The target was a tRNA/tmRNA/rRNA uracil-C5-methylase (TrmA/RlmC/RlmD family) from Sphingomonadales, possibly a single domain of it.

Target sequence: MIEAAWGSPIEVERRRRIRLAVWAYAYEFLDVSLVSDHRFDEEAQLVDLKVSTGHRQLDAFFRKHFQAYTGQWVRSHPDLRRLAAYTQAVVDGFQAQKAP

Starting nanobody, numbered sequentially along the chain: QVQLQESGGGLVQAGGSLRLSCAVSGSGFTIYRTDWYRQAPGKQRELVASLKSSGVTYYADSVKGRFTITRDNAKNTVYLQMNSLKPEDTAVYYCHASVTYYGDPDYTYRYWGQGTQVTVSS

Computed backbone of the complex, before any changes:
Amino acid sequence: MIEAAWGSPIEVERRRRIRLAVWAYAYEFLDVSLVSDHRFDEEAQLVDLKVSTGHRQLDAFFRKHFQAYTGQWVRSHPDLRRLAAYTQAVVDGFQAQKAP
Amino acid sequence: QVQLQESGGGLVQAGGSLRLSCAVSGSGFTIYRTDWYRQAPGKQRELVASLKSSGVTYYADSVKGRFTITRDNAKNTVYLQMNSLKPEDTAVYYCHASVTYYGDPDYTYRYWGQGTQVTVSS
């Protein structure tokens, strides 16, 4: 039972797409690099657009707009308001760790 | 530290050409990518062109086939050749670079120029 969802190809792909959207939003809208550009590009190369994650709207968004070498596609995110709020919370935590 | 200085903007008629330059100064870093962004009044800033140190390029769909990003390492200068200009290309164009310092390899530092105005009249 416990092995069915944990680390599954679908769960791994869904988490990757969430991370990339958060990183791209921070980079493009907030001017914050949550990860290095190299790390972003490596993770982006692992995206498999043929995977259906169970989120039909987000799956369609990635298939239509995703490009591995840029985060520009994030501007078309279907739930940009929620992404913005979540990303700001991540950025706040990230910047608190770097404060003197 | 790293400083970026744009030049080459101006007023041009539709169908014309301009070449923007971005002089990169400083030392002690490795450039991962250089970019041109643009922002028109009332619009969000958008990535126009990108050139990674590997040679990989990106162009926005609205400029593909008309704009070319290049780099002259001897002059430490990045260029944006803009051909077949349209009124909708009117914007402030910003040079942007992402760099890594050898002492901090896991963090990307980002630098912006001050911008140069491009105005395309009909």

All structures and binding changes here were computed from predicted interfaces, and none was measured.

Trial 1 changed H to Y at position 96 and R to H at position 110, and was predicted to destabilize the complex greatly. In the reference, the best design so far and here the starting one, H96 in CDR3 only grazed target Y27. Nearby R110 lay against Y27, hydrogen-bonded to its backbone and formed a salt bridge with target D31. Histidine is shorter and mostly uncharged, so it may have lost that bridge, but the variant could not be placed reliably. Neither edit was kept.

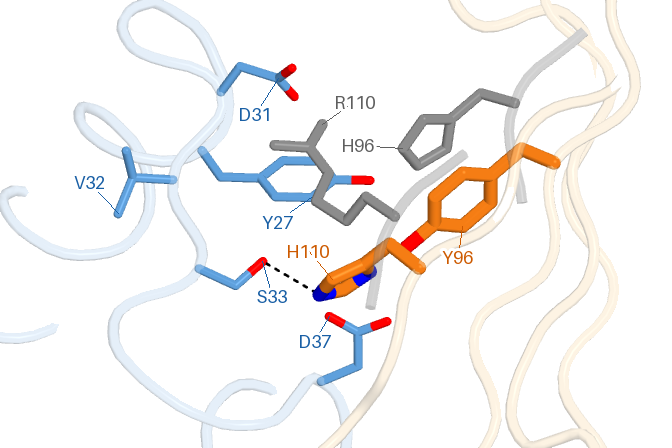
R110H and H96Y near target Y27, D31 and D37, with old side chains gray, new ones orange and target residues blue. Each close-up shows one of several predicted models, with close polar atoms joined by dashes; a bond that most other predictions lack is treated as absent in the text.

Trial 2, Y to N at position 32 with R to L at position 110, yielded a binder predicted to grip far less firmly than the reference. Y32 in CDR1 had rested against target D37, H38 and D41 and hydrogen-bonded to D41. Asparagine offers much less surface, and leucine cannot pair with target D31. No dependable pose emerged, and both edits were dropped.

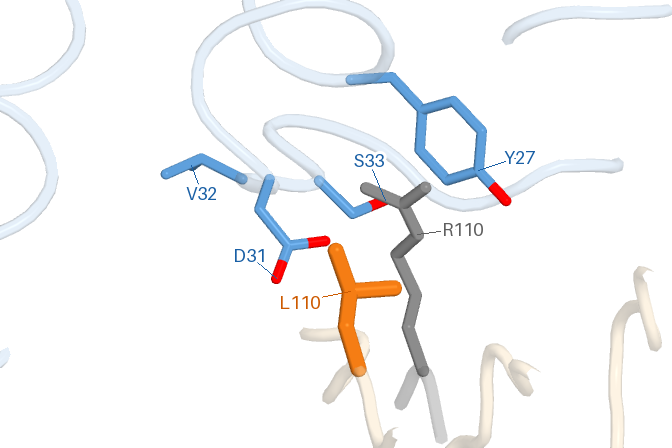
R110L beside target Y27 and D31.

Trial 3 combined R to T at position 33 with R to K at position 110, giving a much worse binder in the prediction. R33 in CDR1 had only brushed target Y27, D37 and Y69. Lysine kept the charge at 110 but lacked arginine's flat, multiply hydrogen-bonding tip. That may have mattered, though the uncertain pose left the cause open. The reference stood.

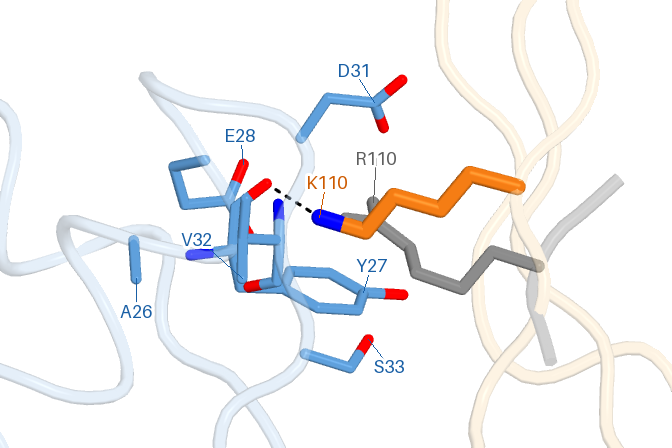
R110K beside target Y27, E28 and D31.

After trial 4, Y to G at position 107 and R to I at position 110, predicted affinity was sharply reduced. Y107 in CDR3 had leaned on target F94 and K98. Glycine removed that side chain, while isoleucine removed the charge facing target D31. The variant found no convincing placement and was discarded.

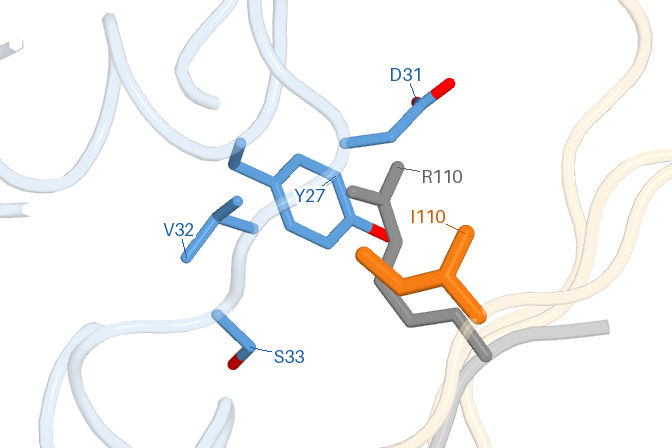
R110I beside target Y27 and D31.

Trial 5 changed V to I at position 56 and D to N at position 106, and stabilized the modelled complex. In CDR2, I56 sat against target Y69 as valine had, with an extra carbon to offer the ring. Position 106 in CDR3 skimmed target S36 before and after, but losing its charge may have suited this acidic region. Binder P105 gained contact with target H38, and binder T108 added a hydrogen bond to target D37. Neither edit could be credited alone, and both entered the reference.

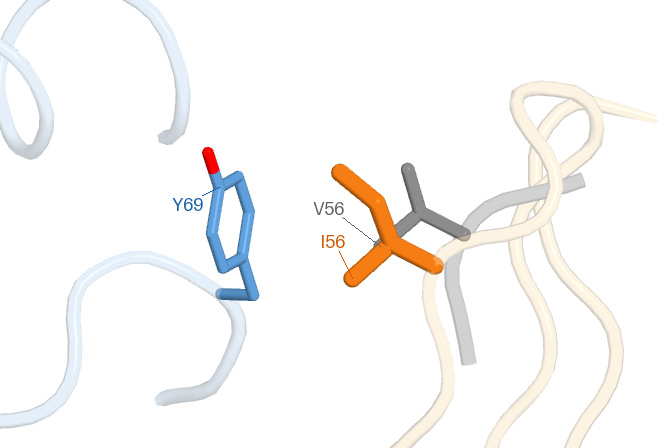
V56I beside target Y69.

Trial 6, Y to R at position 58 with Y to S at position 107, produced a much weaker predicted grip. Y58 in CDR2 had lain across target T70 and Q72, whereas Y107 by now only grazed target S36. Trading the ring at 58 for a flexible, charged chain was thus the likelier cause, although no trustworthy pose confirmed it. Both edits were set aside.

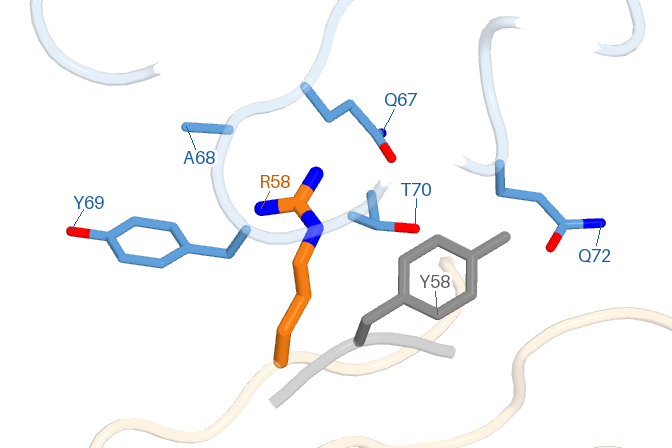
Y58R near target Y69, T70 and Q72.

Trial 7 changed Y to D at position 32 and N back to D at position 106, making a far worse predicted binder. Aspartate at 32 replaced the ring covering target D37, H38 and D41 with a negative charge that those aspartates would probably repel. N106 had been only marginally in contact with target S36. The binding mode became uncertain, and the reference was retained.

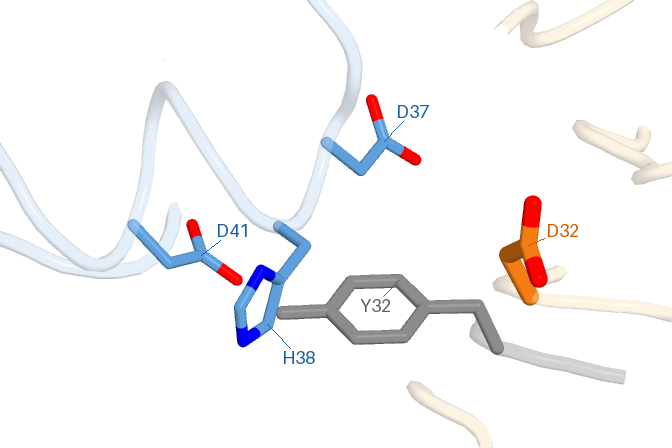
Y32D beside target D37, H38 and D41.

Predicted affinity improved after trial 8, K to R at position 52. Like the lysine, this CDR2 arginine formed a salt bridge with target D41, hydrogen-bonded to the backbone of target Y69 and rested against that residue. Its broader tip may have served both partners better. Elsewhere, binder R33 settled against target Y27 and binder L47 gained a backbone hydrogen bond to target Q72, while binder Y58 lost contact with Q72 and binder P105 with target H38. R52 was carried forward.

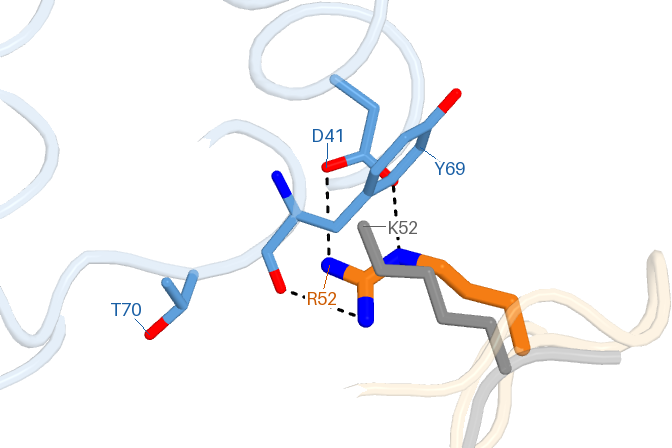
K52R beside target D41, Y69 and T70.

Trial 9, R to Q at position 110, strongly destabilized the predicted complex. Glutamine can donate hydrogen bonds, but it is shorter than arginine and cannot form a salt bridge with target D31. This edit alone left the binder without a reliable pose, suggesting that the loss of R110 could also have accounted for the earlier drops involving it. Arginine stayed.

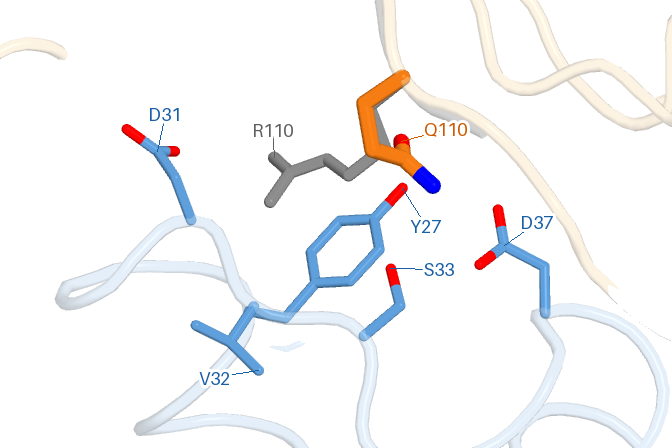
R110Q near target Y27 and D31, with the variant laid onto the earlier design's pose.

Trial 10 changed I to Y at position 56 and Y to P at position 58, yielding a binder expected to hold the target far less firmly. I56 had contacted target Y69, and Y58 target T70. Tyrosine may have crowded the first site, while proline removed the ring at the second and could have distorted the strand. The pose was unresolved, and neither edit was adopted.

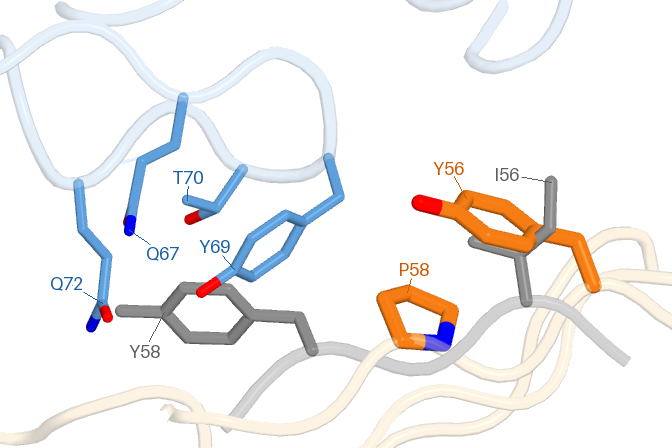
I56Y and Y58P near target Y69, T70 and Q72.

Trial 11, Y to I at position 32, gave a much worse binder by prediction, with no credible placement. Isoleucine is hydrophobic but has neither a flat ring to cover target D37 and H38 nor a hydroxyl to bond with target D41. Together with the asparagine and aspartate variants, this suggested that the site favored tyrosine's combination of size and polarity. Y32 was retained.

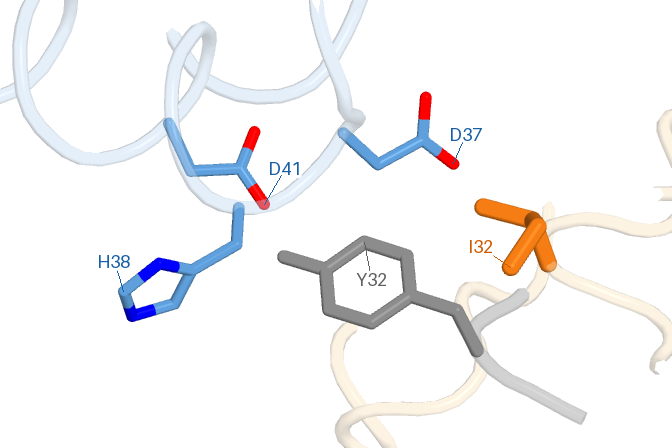
Y32I beside target D37, H38 and D41.

Computed affinity fell steeply after trial 12, I to F at position 56 and R to F at position 110. Phenylalanine at 110 might have lain against target Y27, but could not replace the hydrogen bond to its backbone or the bridge to target D31. Without a dependable pose, the effect of a ring at 56, next to target Y69, remained unknown. Both edits were dropped.

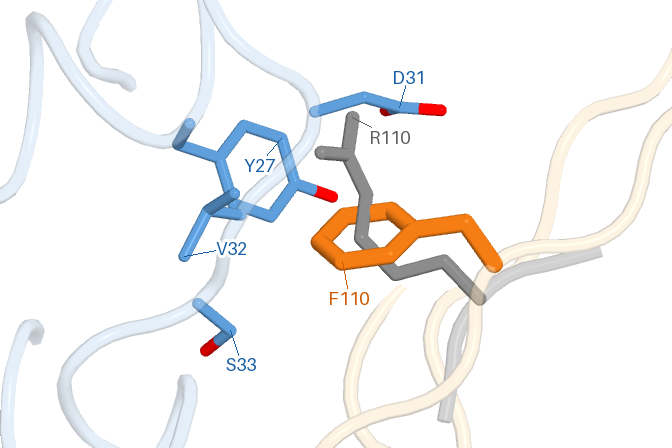
R110F beside target Y27 and D31.

Trial 13 changed Y to I at position 107 and R to K at position 110, and was computed to destabilize the complex severely. Y107 had only skirted target S33, F94 and K98, so suspicion fell mainly on the lysine, although the pose was uncertain. Positive charge alone seemed insufficient beside target Y27 and D31, but lysine was never tested by itself. The reference was unchanged.

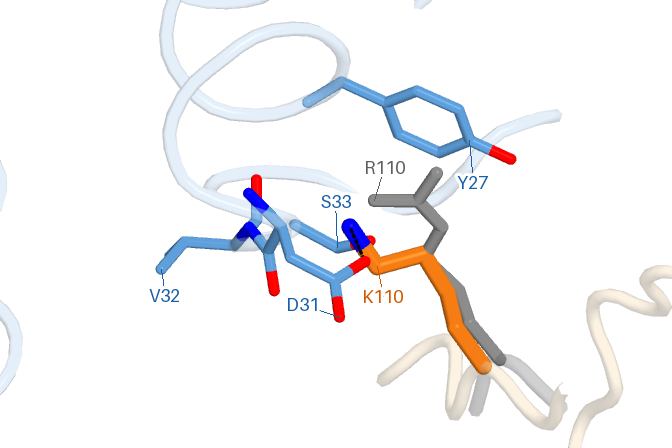
R110K beside target Y27, D31 and S33.

Trial 14, R to W at position 33 with T to L at position 108, greatly loosened the predicted grip. R33 had rested on target Y27. T108 in CDR3 had nestled against target D37, hydrogen-bonding to both its backbone and its side chain. Leucine lacks a hydroxyl, and tryptophan may have been too bulky. The variant could not be positioned with confidence and was discarded.

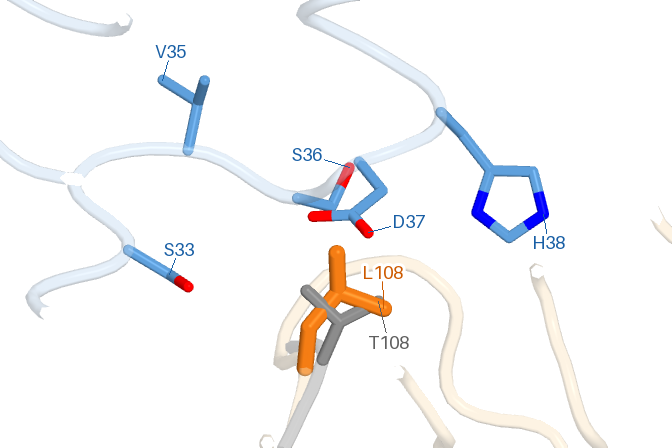
T108L near target S36, D37 and H38, with the variant laid onto the earlier design's pose.

Trial 15 changed Y to P at position 102 and Y to Q at position 107, giving a better predicted binder. Position 102 in CDR3 had no lasting target contact before or after. Q107 brushed target S33 and K98 but no longer F94, and binder T108 lost its extra hydrogen bond to target D37. These contacts did not explain the gain, though proline might have stiffened the loop. Both edits joined the reference.

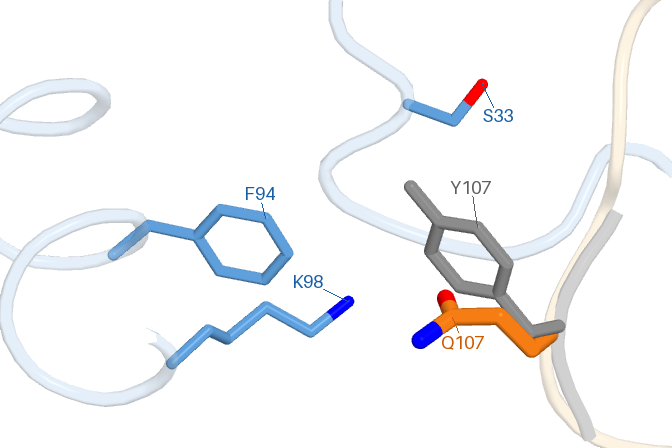
Y107Q near target S33, F94 and K98.

Predicted affinity was greatly reduced after trial 16, R back to K at position 52 and I to E at position 56. Lysine had bridged to target D41 in earlier references, so the reversion alone seemed unlikely to explain the loss of a reliable pose. Glutamate more plausibly did the damage, by replacing a nonpolar contact with target Y69 with a charge. Neither edit was kept.

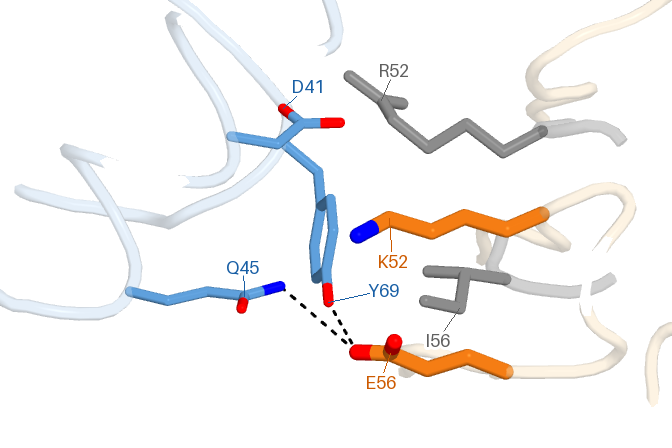
R52K and I56E near target D41, Q45 and Y69.

The best design overall came from trial 15 and carried K52R, V56I, Y102P, D106N and Y107Q. It was predicted to bind far better than the start, with moderate confidence in its interface.

Final sequence: QVQLQESGGGLVQAGGSLRLSCAVSGSGFTIYRTDWYRQAPGKQRELVASLRSSGITYYADSVKGRFTITRDNAKNTVYLQMNSLKPEDTAVYYCHASVTYPGDPNQTYRYWGQGTQVTVSS

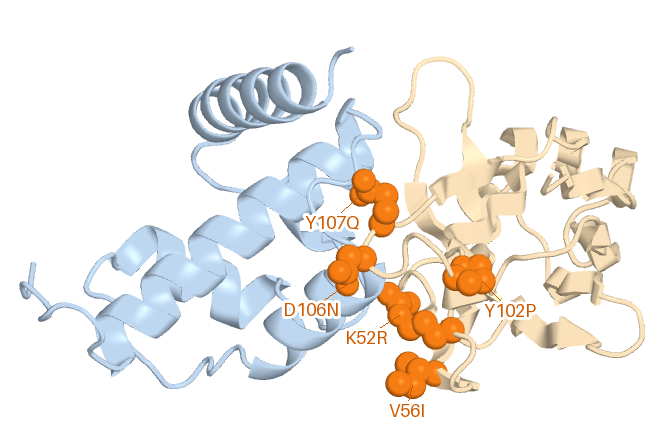
The final complex, with the target pale blue, the binder pale orange and side chains that differ from the start as orange spheres.

The predictions favored a binder that met this target's acidic residues with arginines and hydroxyl groups while covering its exposed tyrosines. The clearest preferences, each supported by a single edit, were arginine at 110 for target Y27 and D31, tyrosine at 32 for target D37, H38 and D41, and arginine over lysine at 52 for target D41 and Y69. Paired edits gave weaker support for an aliphatic residue at 56 against target Y69, tyrosine at 58 against target T70, threonine at 108 against target D37 and arginine at 33 against target Y27. Binder Y37, R45, L47 and S98, never edited, contacted target E28, D31 and R75, Q72, and D37, respectively. CDR3 positions 102, 106 and 107 touched the target little or not at all and left room for change. The predictions argued against replacing R110 or Y32 and, less firmly, against negative charge at 32 or 56 and proline at 58.